User: The target is a CAP-Gly domain-containing protein from Spiruromorpha, possibly just one domain of it: MIQASNEGELISKRDIGKKVIVGRVGSGTLMYVGPVEGKTGIFCGIELDRPEGKHDGTYQGIAYFHCAPQHGIFAPSYKVELLQQVPISVKREESSKKFYN

The starting design is a nanobody: QVQLVESGGGVVQPGRSLRLSCAASGSISSFLRMGWYRQAPGKQRELVASIFIASDITNYADSVKGRFTISRDNSKNTMYLQMNSLKPEDTAVYYCYAWRILSEIEGRINGKVYWGQGTQVTVSS

A model of the two together, with the target as the first chain:
Amino acid sequence: MIQASNEGELISKRDIGKKVIVGRVGSGTLMYVGPVEGKTGIFCGIELDRPEGKHDGTYQGIAYFHCAPQHGIFAPSYKVELLQQVPISVKREESSKKFYN
Amino acid sequence: QVQLVESGGGVVQPGRSLRLSCAASGSISSFLRMGWYRQAPGKQRELVASIFIASDITNYADSVKGRFTISRDNSKNTMYLQMNSLKPEDTAVYYCYAWRILSEIEGRINGKVYWGQGTQVTVSS
């Protein structure tokens, strides 16, 4: 696959709430972007769609976000890709009026 | 400090609709995220739907996509869950929740989750 996210865009706090995919793990909702105590670099906190995570948004005593138990993970930001949104209008119709201002 | 109060639960036949309401005692524009969880007997509480207040981004569990719609009315400080085409598998206690970041100082987040009391939804013939 030649792209898994929009070209030229980096994951940032403005993307919180968007759907993401985490390599080797699965899909979820982006809940946190920033440093994690005891780790180097920028991490994403993710609420996974399935209970395949490690925590509930609290990691080593610090609550970075909230989700159901076993749905939370942290991954280095480079392992996290925004799921590309393809508006229905882009796929078939007069979507240009929805796609543009 | 903030209280969330659900209403709208009940007993209905399969294929019918219900609308749940979650009234907040304060402004819902102060939350980062609000949503609905449900818990069936013997199962873990699961996310049903959520909305990020500033961006209006919504997310739904796969099991309810196309049938349930989350919405809100800021003027009434109320969030809603419209549940259409109800199935017996939707039987659960439904909980309203909200998440707010109270402070973020030097990377340390101080957030709080608020839960409603729950409202029972039973879908049964």

How does it sit on the target?

Model: Numbering runs sequentially along each chain. In CDR1, Arg33 rests on target Met31 and forms a salt bridge with target Glu47. In CDR2, Phe52 lies against target Ile16, Gly17, Thr29 and Met31, while Ile57 covers target Gly17. In CDR3, Trp99 meets target Phe65 and His66, Ile109 meets target Tyr32 and Tyr64, and Val113 touches target His66.

These structures and all the binding effects, however plausible, are computed rather than measured.

User: What does changing the binder's isoleucine 105 to valine do?

Model: It is expected to help, and this mutant becomes the running best. Neither side chain at this CDR3 position keeps a steady contact with the target, so the contacts don't explain the gain.

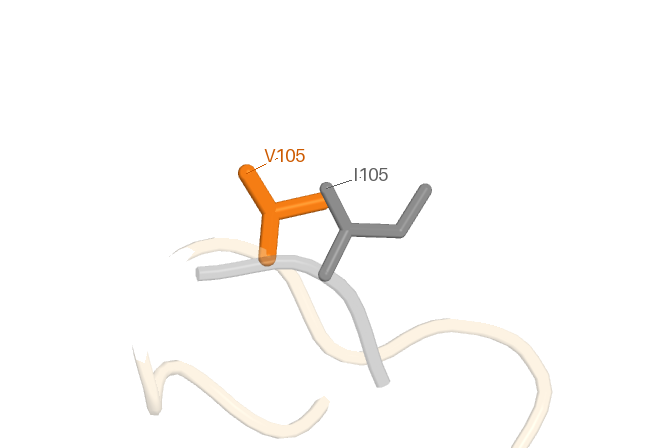
Isoleucine 105 to valine, with the old side chain gray and the new one orange; target residues, blue in these close-ups, are too distant to appear here. Only one of the repeated predictions is pictured each time, with dashes for its possible hydrogen bonds; the discussion ignores those that don't recur across predictions.

User: How about isoleucine 57 to asparagine, in CDR2?

Model: Predicted affinity falls sharply, so Ile57 stays. Asn57 still lies on target Gly17, and binder Asn59 gains a contact with target Thr29, but binder Gly111 loses its backbone hydrogen bond to target Ala63. Glycine leaves its backbone exposed, and a polar amide may cover that flat surface less well than a hydrocarbon.

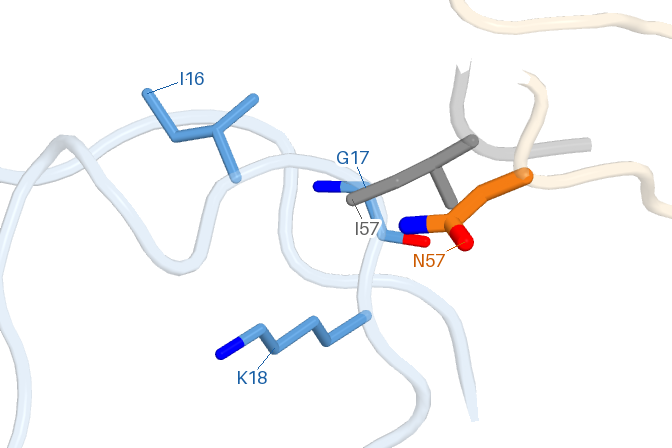
Isoleucine 57 to asparagine, beside target Ile16, Gly17 and Lys18.

User: And isoleucine 57 to threonine?

Model: This substitution is predicted to weaken binding and is not kept. Threonine retains isoleucine's branched shape and the contact with target Gly17, but it is smaller and carries a hydroxyl. The loss of nonpolar surface is a likely cost.

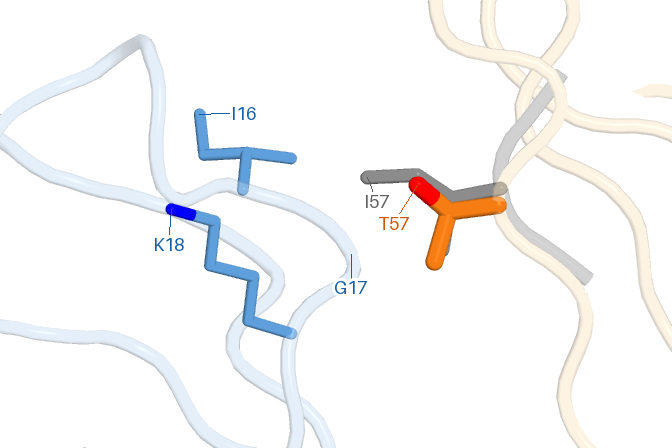
Isoleucine 57 to threonine, with target Ile16, Gly17 and Lys18.

User: What happens with isoleucine 57 to serine?

Model: It is expected to hurt badly, and the running best stands. Ser57 hydrogen-bonds to the backbone of target Gly17 instead of packing against it. That bond, which must compete with water, apparently cannot make up for the missing hydrophobic cover.

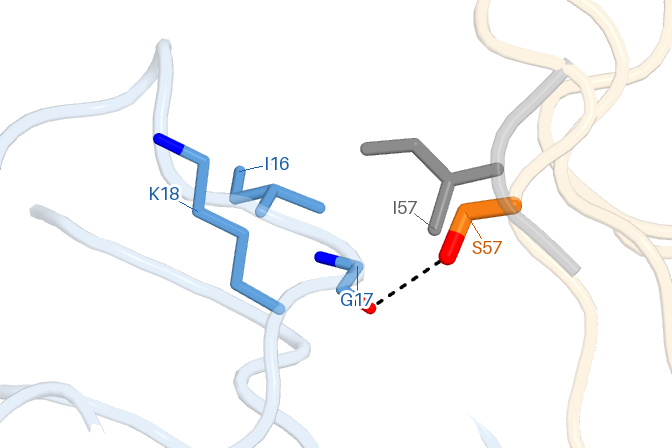
Isoleucine 57 to serine, near target Ile16, Gly17 and Lys18.

User: In CDR3, what about glycine 107 to leucine?

Model: Predicted affinity falls, so Gly107 remains. The glycine only grazes target Tyr32 and Pro35, whereas leucine settles against Pro35. The added contact doesn't account for the decline; perhaps the loop needs glycine's backbone freedom here.

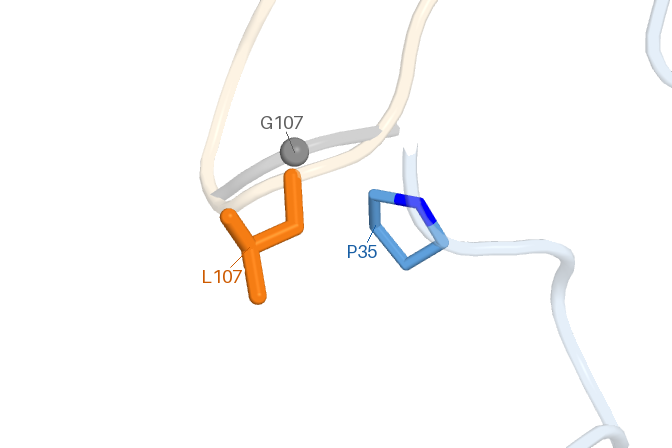
Glycine 107 to leucine, next to target Pro35.

User: How does asparagine 110 to arginine fare?

Model: The mutant is predicted to weaken binding greatly and is dropped. Asn110 brushes target Ala63, while Arg110 finds no lasting partner. Binder Trp99 also loses its contacts with target Ala63 and Tyr64, and binder Ile109 comes off target Tyr32. This suggests that the long, charged side chain unsettles the surrounding CDR3.

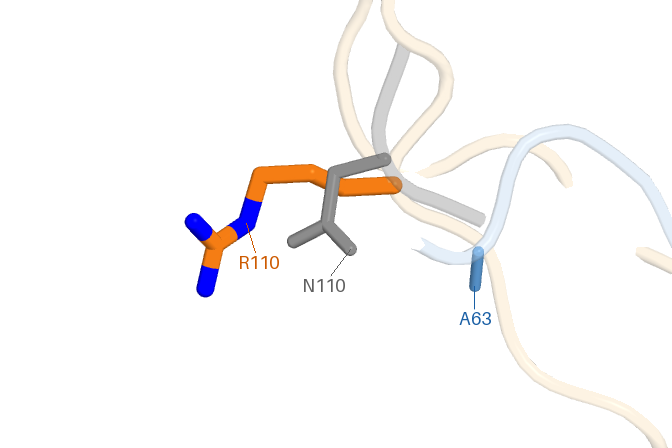
Asparagine 110 to arginine, with target Ala63.

User: What is the effect of arginine 108 to glutamine?

Model: A steep fall in predicted affinity rules it out. Arg108, in CDR3, lightly touches target Glu37 and Ile62, and glutamine keeps only the faint contact with Ile62. The backbone hydrogen bond between binder Gly111 and target Ala63 disappears too. Glutamine seems to give up the charge near Glu37 without supplying useful packing.

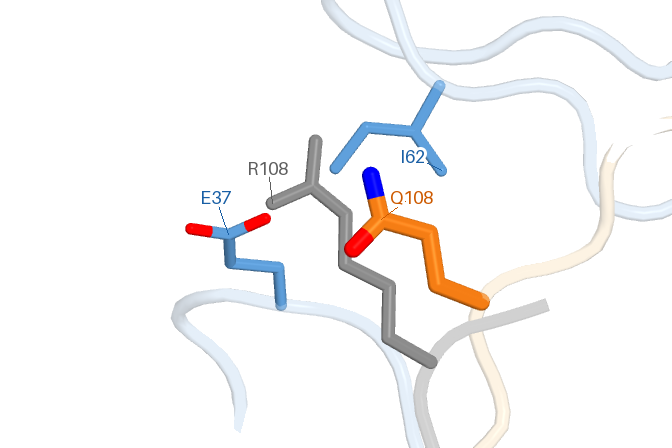
Arginine 108 to glutamine, beside target Glu37 and Ile62.

User: And arginine 108 to isoleucine?

Model: This is predicted to strengthen binding, and it joins Val105 in the running best. Where arginine only skims the surface, Ile108 nestles against target Pro35, Glu37, Ile62 and Tyr64. The positive charge therefore looks dispensable, provided a nonpolar side chain fills this largely hydrophobic patch.

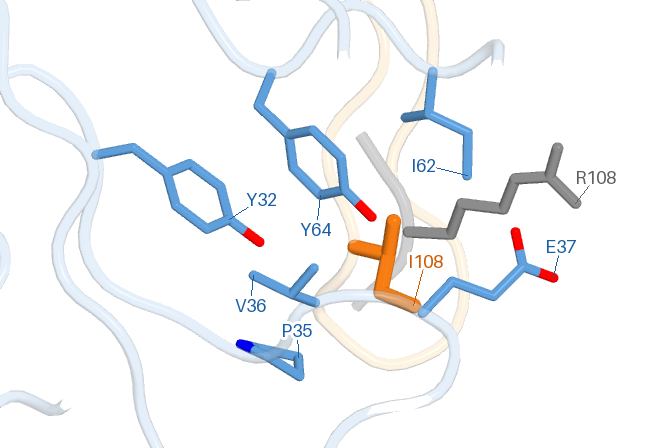
Arginine 108 to isoleucine, among target Tyr32, Pro35, Val36, Glu37, Ile62 and Tyr64.

User: What does tryptophan 99 to phenylalanine do?

Model: Predicted affinity holds about level, and Trp99 is retained. Both rings lie along target Ala63, Tyr64, Phe65 and His66. In the mutant, binder Arg33 gains a hydrogen bond to the backbone of target His66, and binder Tyr37 packs against that histidine. A smaller aromatic ring appears sufficient, though these additions bring no net benefit.

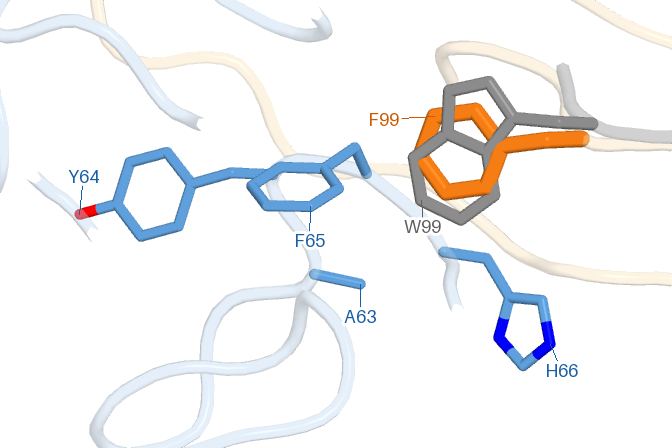
Tryptophan 99 to phenylalanine, against target Ala63, Tyr64, Phe65 and His66.

User: Back in CDR2, how about isoleucine 57 to leucine?

Model: It is expected to make little difference, so the running best keeps Ile57. Leucine preserves the contact with target Gly17 and also reaches target Lys18. Set beside asparagine, threonine and serine, it suggests that nonpolar bulk matters more here than the exact branching.

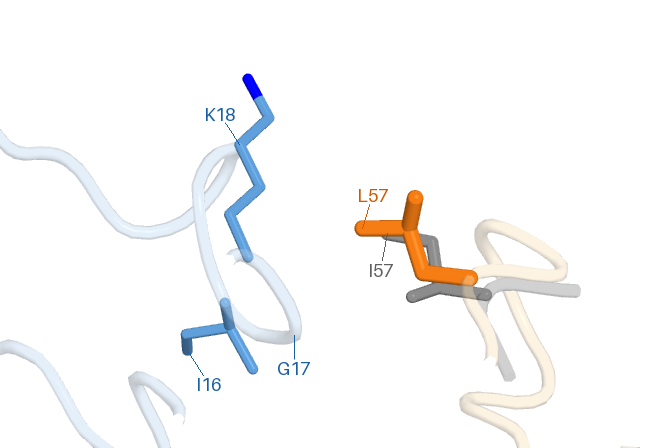
Isoleucine 57 to leucine, alongside target Ile16, Gly17 and Lys18.

User: What about phenylalanine 52 to leucine?

Model: Predicted affinity falls a long way, and the substitution is discarded. Phe52 spans target Ile16, Gly17, Thr29 and Met31. The leucine mutant has no reliably modelled placement on the target, so its contacts can't be described. A broad, flat ring probably bridges this surface in a way leucine cannot.

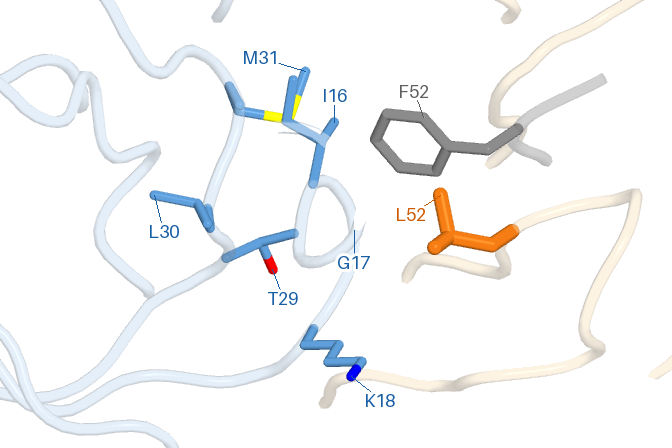
Phenylalanine 52 to leucine, with target Ile16, Gly17, Thr29 and Met31 among the residues shown.

User: And glycine 111 to phenylalanine, in CDR3?

Model: That is expected to hurt severely, so Gly111 stays. The glycine forms a backbone-to-backbone hydrogen bond with target Ala63, whereas with phenylalanine the binder's position becomes uncertain. Such a close approach may leave no room for a ring, or may need a backbone shape that favors glycine.

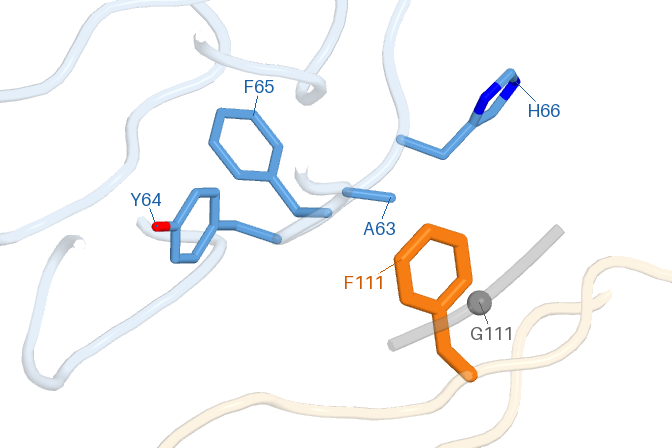
Glycine 111 to phenylalanine, near target Ala63, Tyr64, Phe65 and His66.

User: How does isoleucine 109 to valine compare?

Model: Binding is predicted to stay much the same, and the substitution is not carried forward. In the running best, Ile109 leans on target Tyr32, and valine does likewise. Isoleucine's extra carbon seems to contribute little.

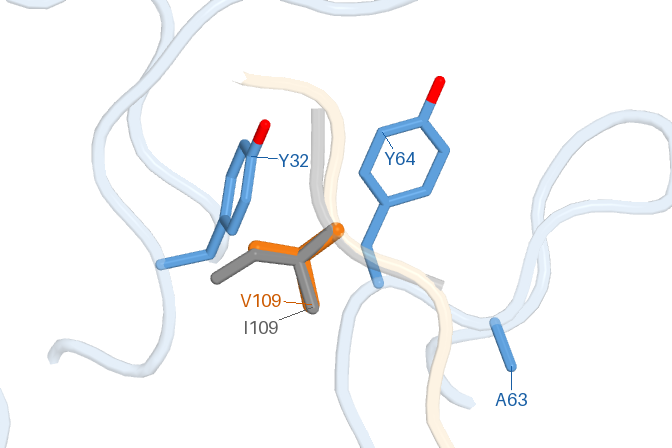
Isoleucine 109 to valine, beside target Tyr32, Ala63 and Tyr64.

User: What about isoleucine 109 to proline?

Model: Predicted affinity rises, making this mutant the running best, with Val105 and Ile108 carried along. Pro109 keeps the contact with target Tyr32 and adds target Tyr64, while binder Ile108 trades target Glu37 for Val36. Proline often stacks well on aromatic rings, and its rigidity may also steady the loop. Since valine changes little, smaller size alone is an unlikely explanation.

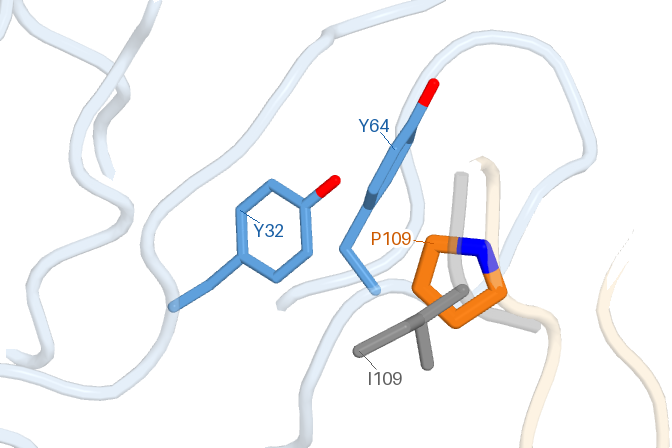
Isoleucine 109 to proline, with target Tyr32 and Tyr64.

User: What happens with tryptophan 99 to leucine?

Model: It is predicted to weaken binding drastically and is set aside. Trp99 lines the target stretch from Ala63 to His66, but with leucine no dependable bound arrangement emerges. Given that phenylalanine is tolerated, the site seems to need an aromatic face, beyond simple hydrophobicity.

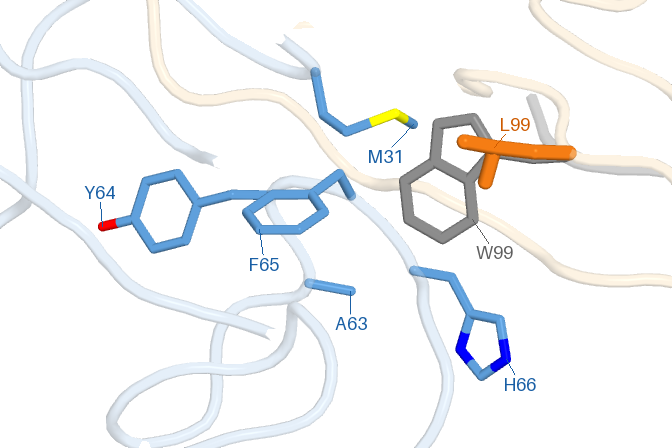
Tryptophan 99 to leucine, near target Met31, Ala63, Tyr64, Phe65 and His66.

User: And tryptophan 99 to phenylalanine, now that Pro109 is in place?

Model: Again, predicted affinity hardly moves, and Trp99 remains. This time Phe99 keeps target Ala63, Tyr64 and Phe65 but lets go of His66. Binder Tyr37 packs on that histidine and binder Arg33 hydrogen-bonds to its backbone, which may offset the loss.

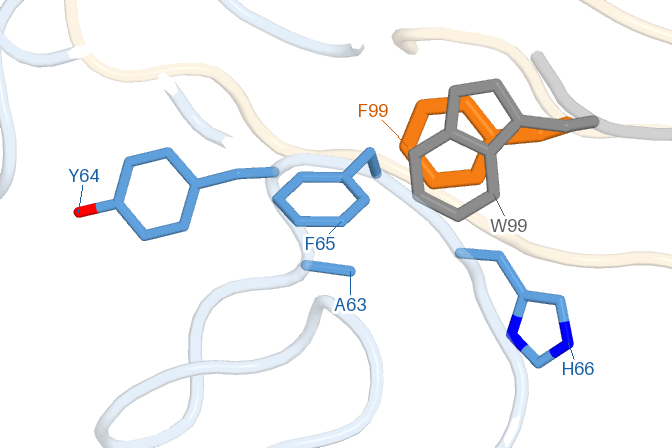
Tryptophan 99 to phenylalanine in the Pro109 design, along target Ala63, Tyr64, Phe65 and His66.

User: What does tyrosine 97 to asparagine do, at the base of CDR3?

Model: It is expected neither to help nor to hurt appreciably, so Tyr97 is kept. The tyrosine rests on target His66, which asparagine only grazes. Binder Arg33 gains a hydrogen bond to the backbone of target His66, and the backbone of binder Gly107 gains one to target Tyr32. Meanwhile, binder Tyr37 loses its bond to the backbone of target Ala68, and binder Asn110 loses both its packing on target Ile62 and its bond to the backbone of target Ala63. These shifts may roughly cancel.

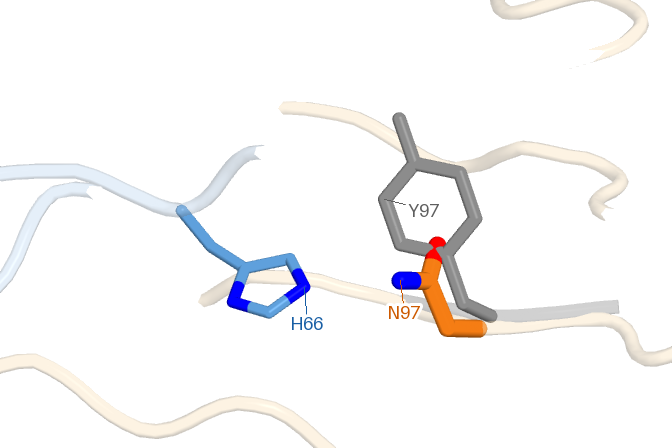
Tyrosine 97 to asparagine, next to target His66.

User: How about glutamate 106 to alanine?

Model: Predicted affinity is essentially unchanged, and the running best keeps Glu106. Neither residue makes a steady contact with the target, which fits this CDR3 charge mattering little at the interface.

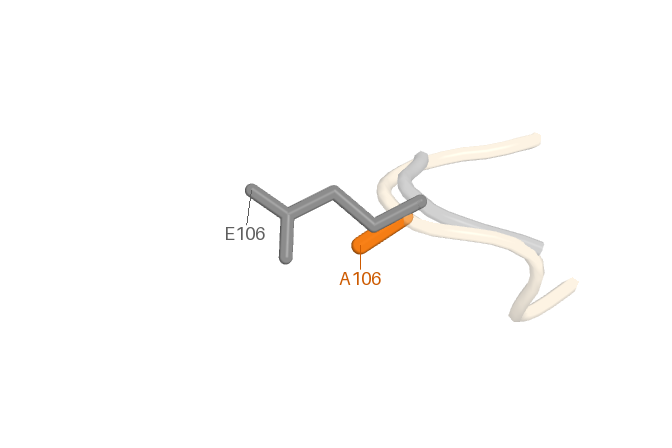
Glutamate 106 to alanine, with no target residue near enough to draw.

User: And tyrosine 97 to methionine?

Model: No real change in binding is predicted, and the substitution is not adopted. Met97 gives up tyrosine's contact with target His66, and binder Tyr37 loses its hydrogen bond to the backbone of target Ala68. As with asparagine, this suggests that neither interaction is essential.

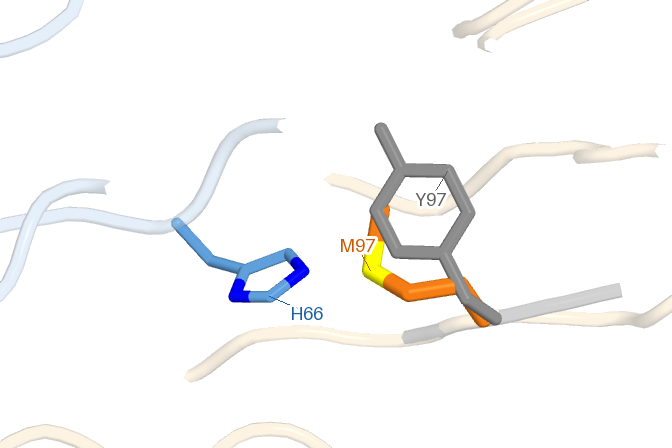
Tyrosine 97 to methionine, beside target His66.

User: Which design comes out best overall?

Model: The one combining isoleucine 105 to valine, arginine 108 to isoleucine and isoleucine 109 to proline. It is predicted to bind far more strongly than the starting design, and its interface is modelled with confidence.

Its sequence is: QVQLVESGGGVVQPGRSLRLSCAASGSISSFLRMGWYRQAPGKQRELVASIFIASDITNYADSVKGRFTISRDNSKNTMYLQMNSLKPEDTAVYYCYAWRILSEVEGIPNGKVYWGQGTQVTVSS

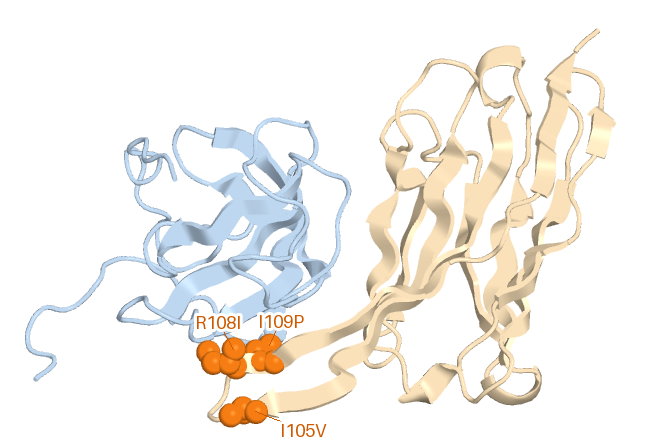
The whole final complex, with the target pale blue, the binder pale orange and the side chains that differ from the start as orange spheres.

User: So what does this target want from a binder?

Model: The predictions favor nonpolar shapes fitted to its strands and loops. They call for aromatic rings at binder position 52, across target Ile16, Gly17, Thr29 and Met31, and at position 99, along target Ala63 to His66, where tryptophan or phenylalanine serves. Position 57 suits isoleucine or leucine over target Gly17. Ile108 fits the patch of target Pro35, Val36, Ile62 and Tyr64, with Pro109 against target Tyr32 and Tyr64.

They also favor keeping binder Gly107, as well as Asn110 and Gly111, which both hydrogen-bond to the backbone of target Ala63. Binder Arg33 retains its salt bridge with target Glu47, though no mutant tests it. Positions 97 and 106 look tolerant, and the preference for Val105 remains unexplained.

The choices to avoid, on these predictions, are leucine in place of the ring at 52 or 99, small polar residues at 57, glutamine at 108, arginine at 110, and bulky replacements for the glycines at 107 and 111.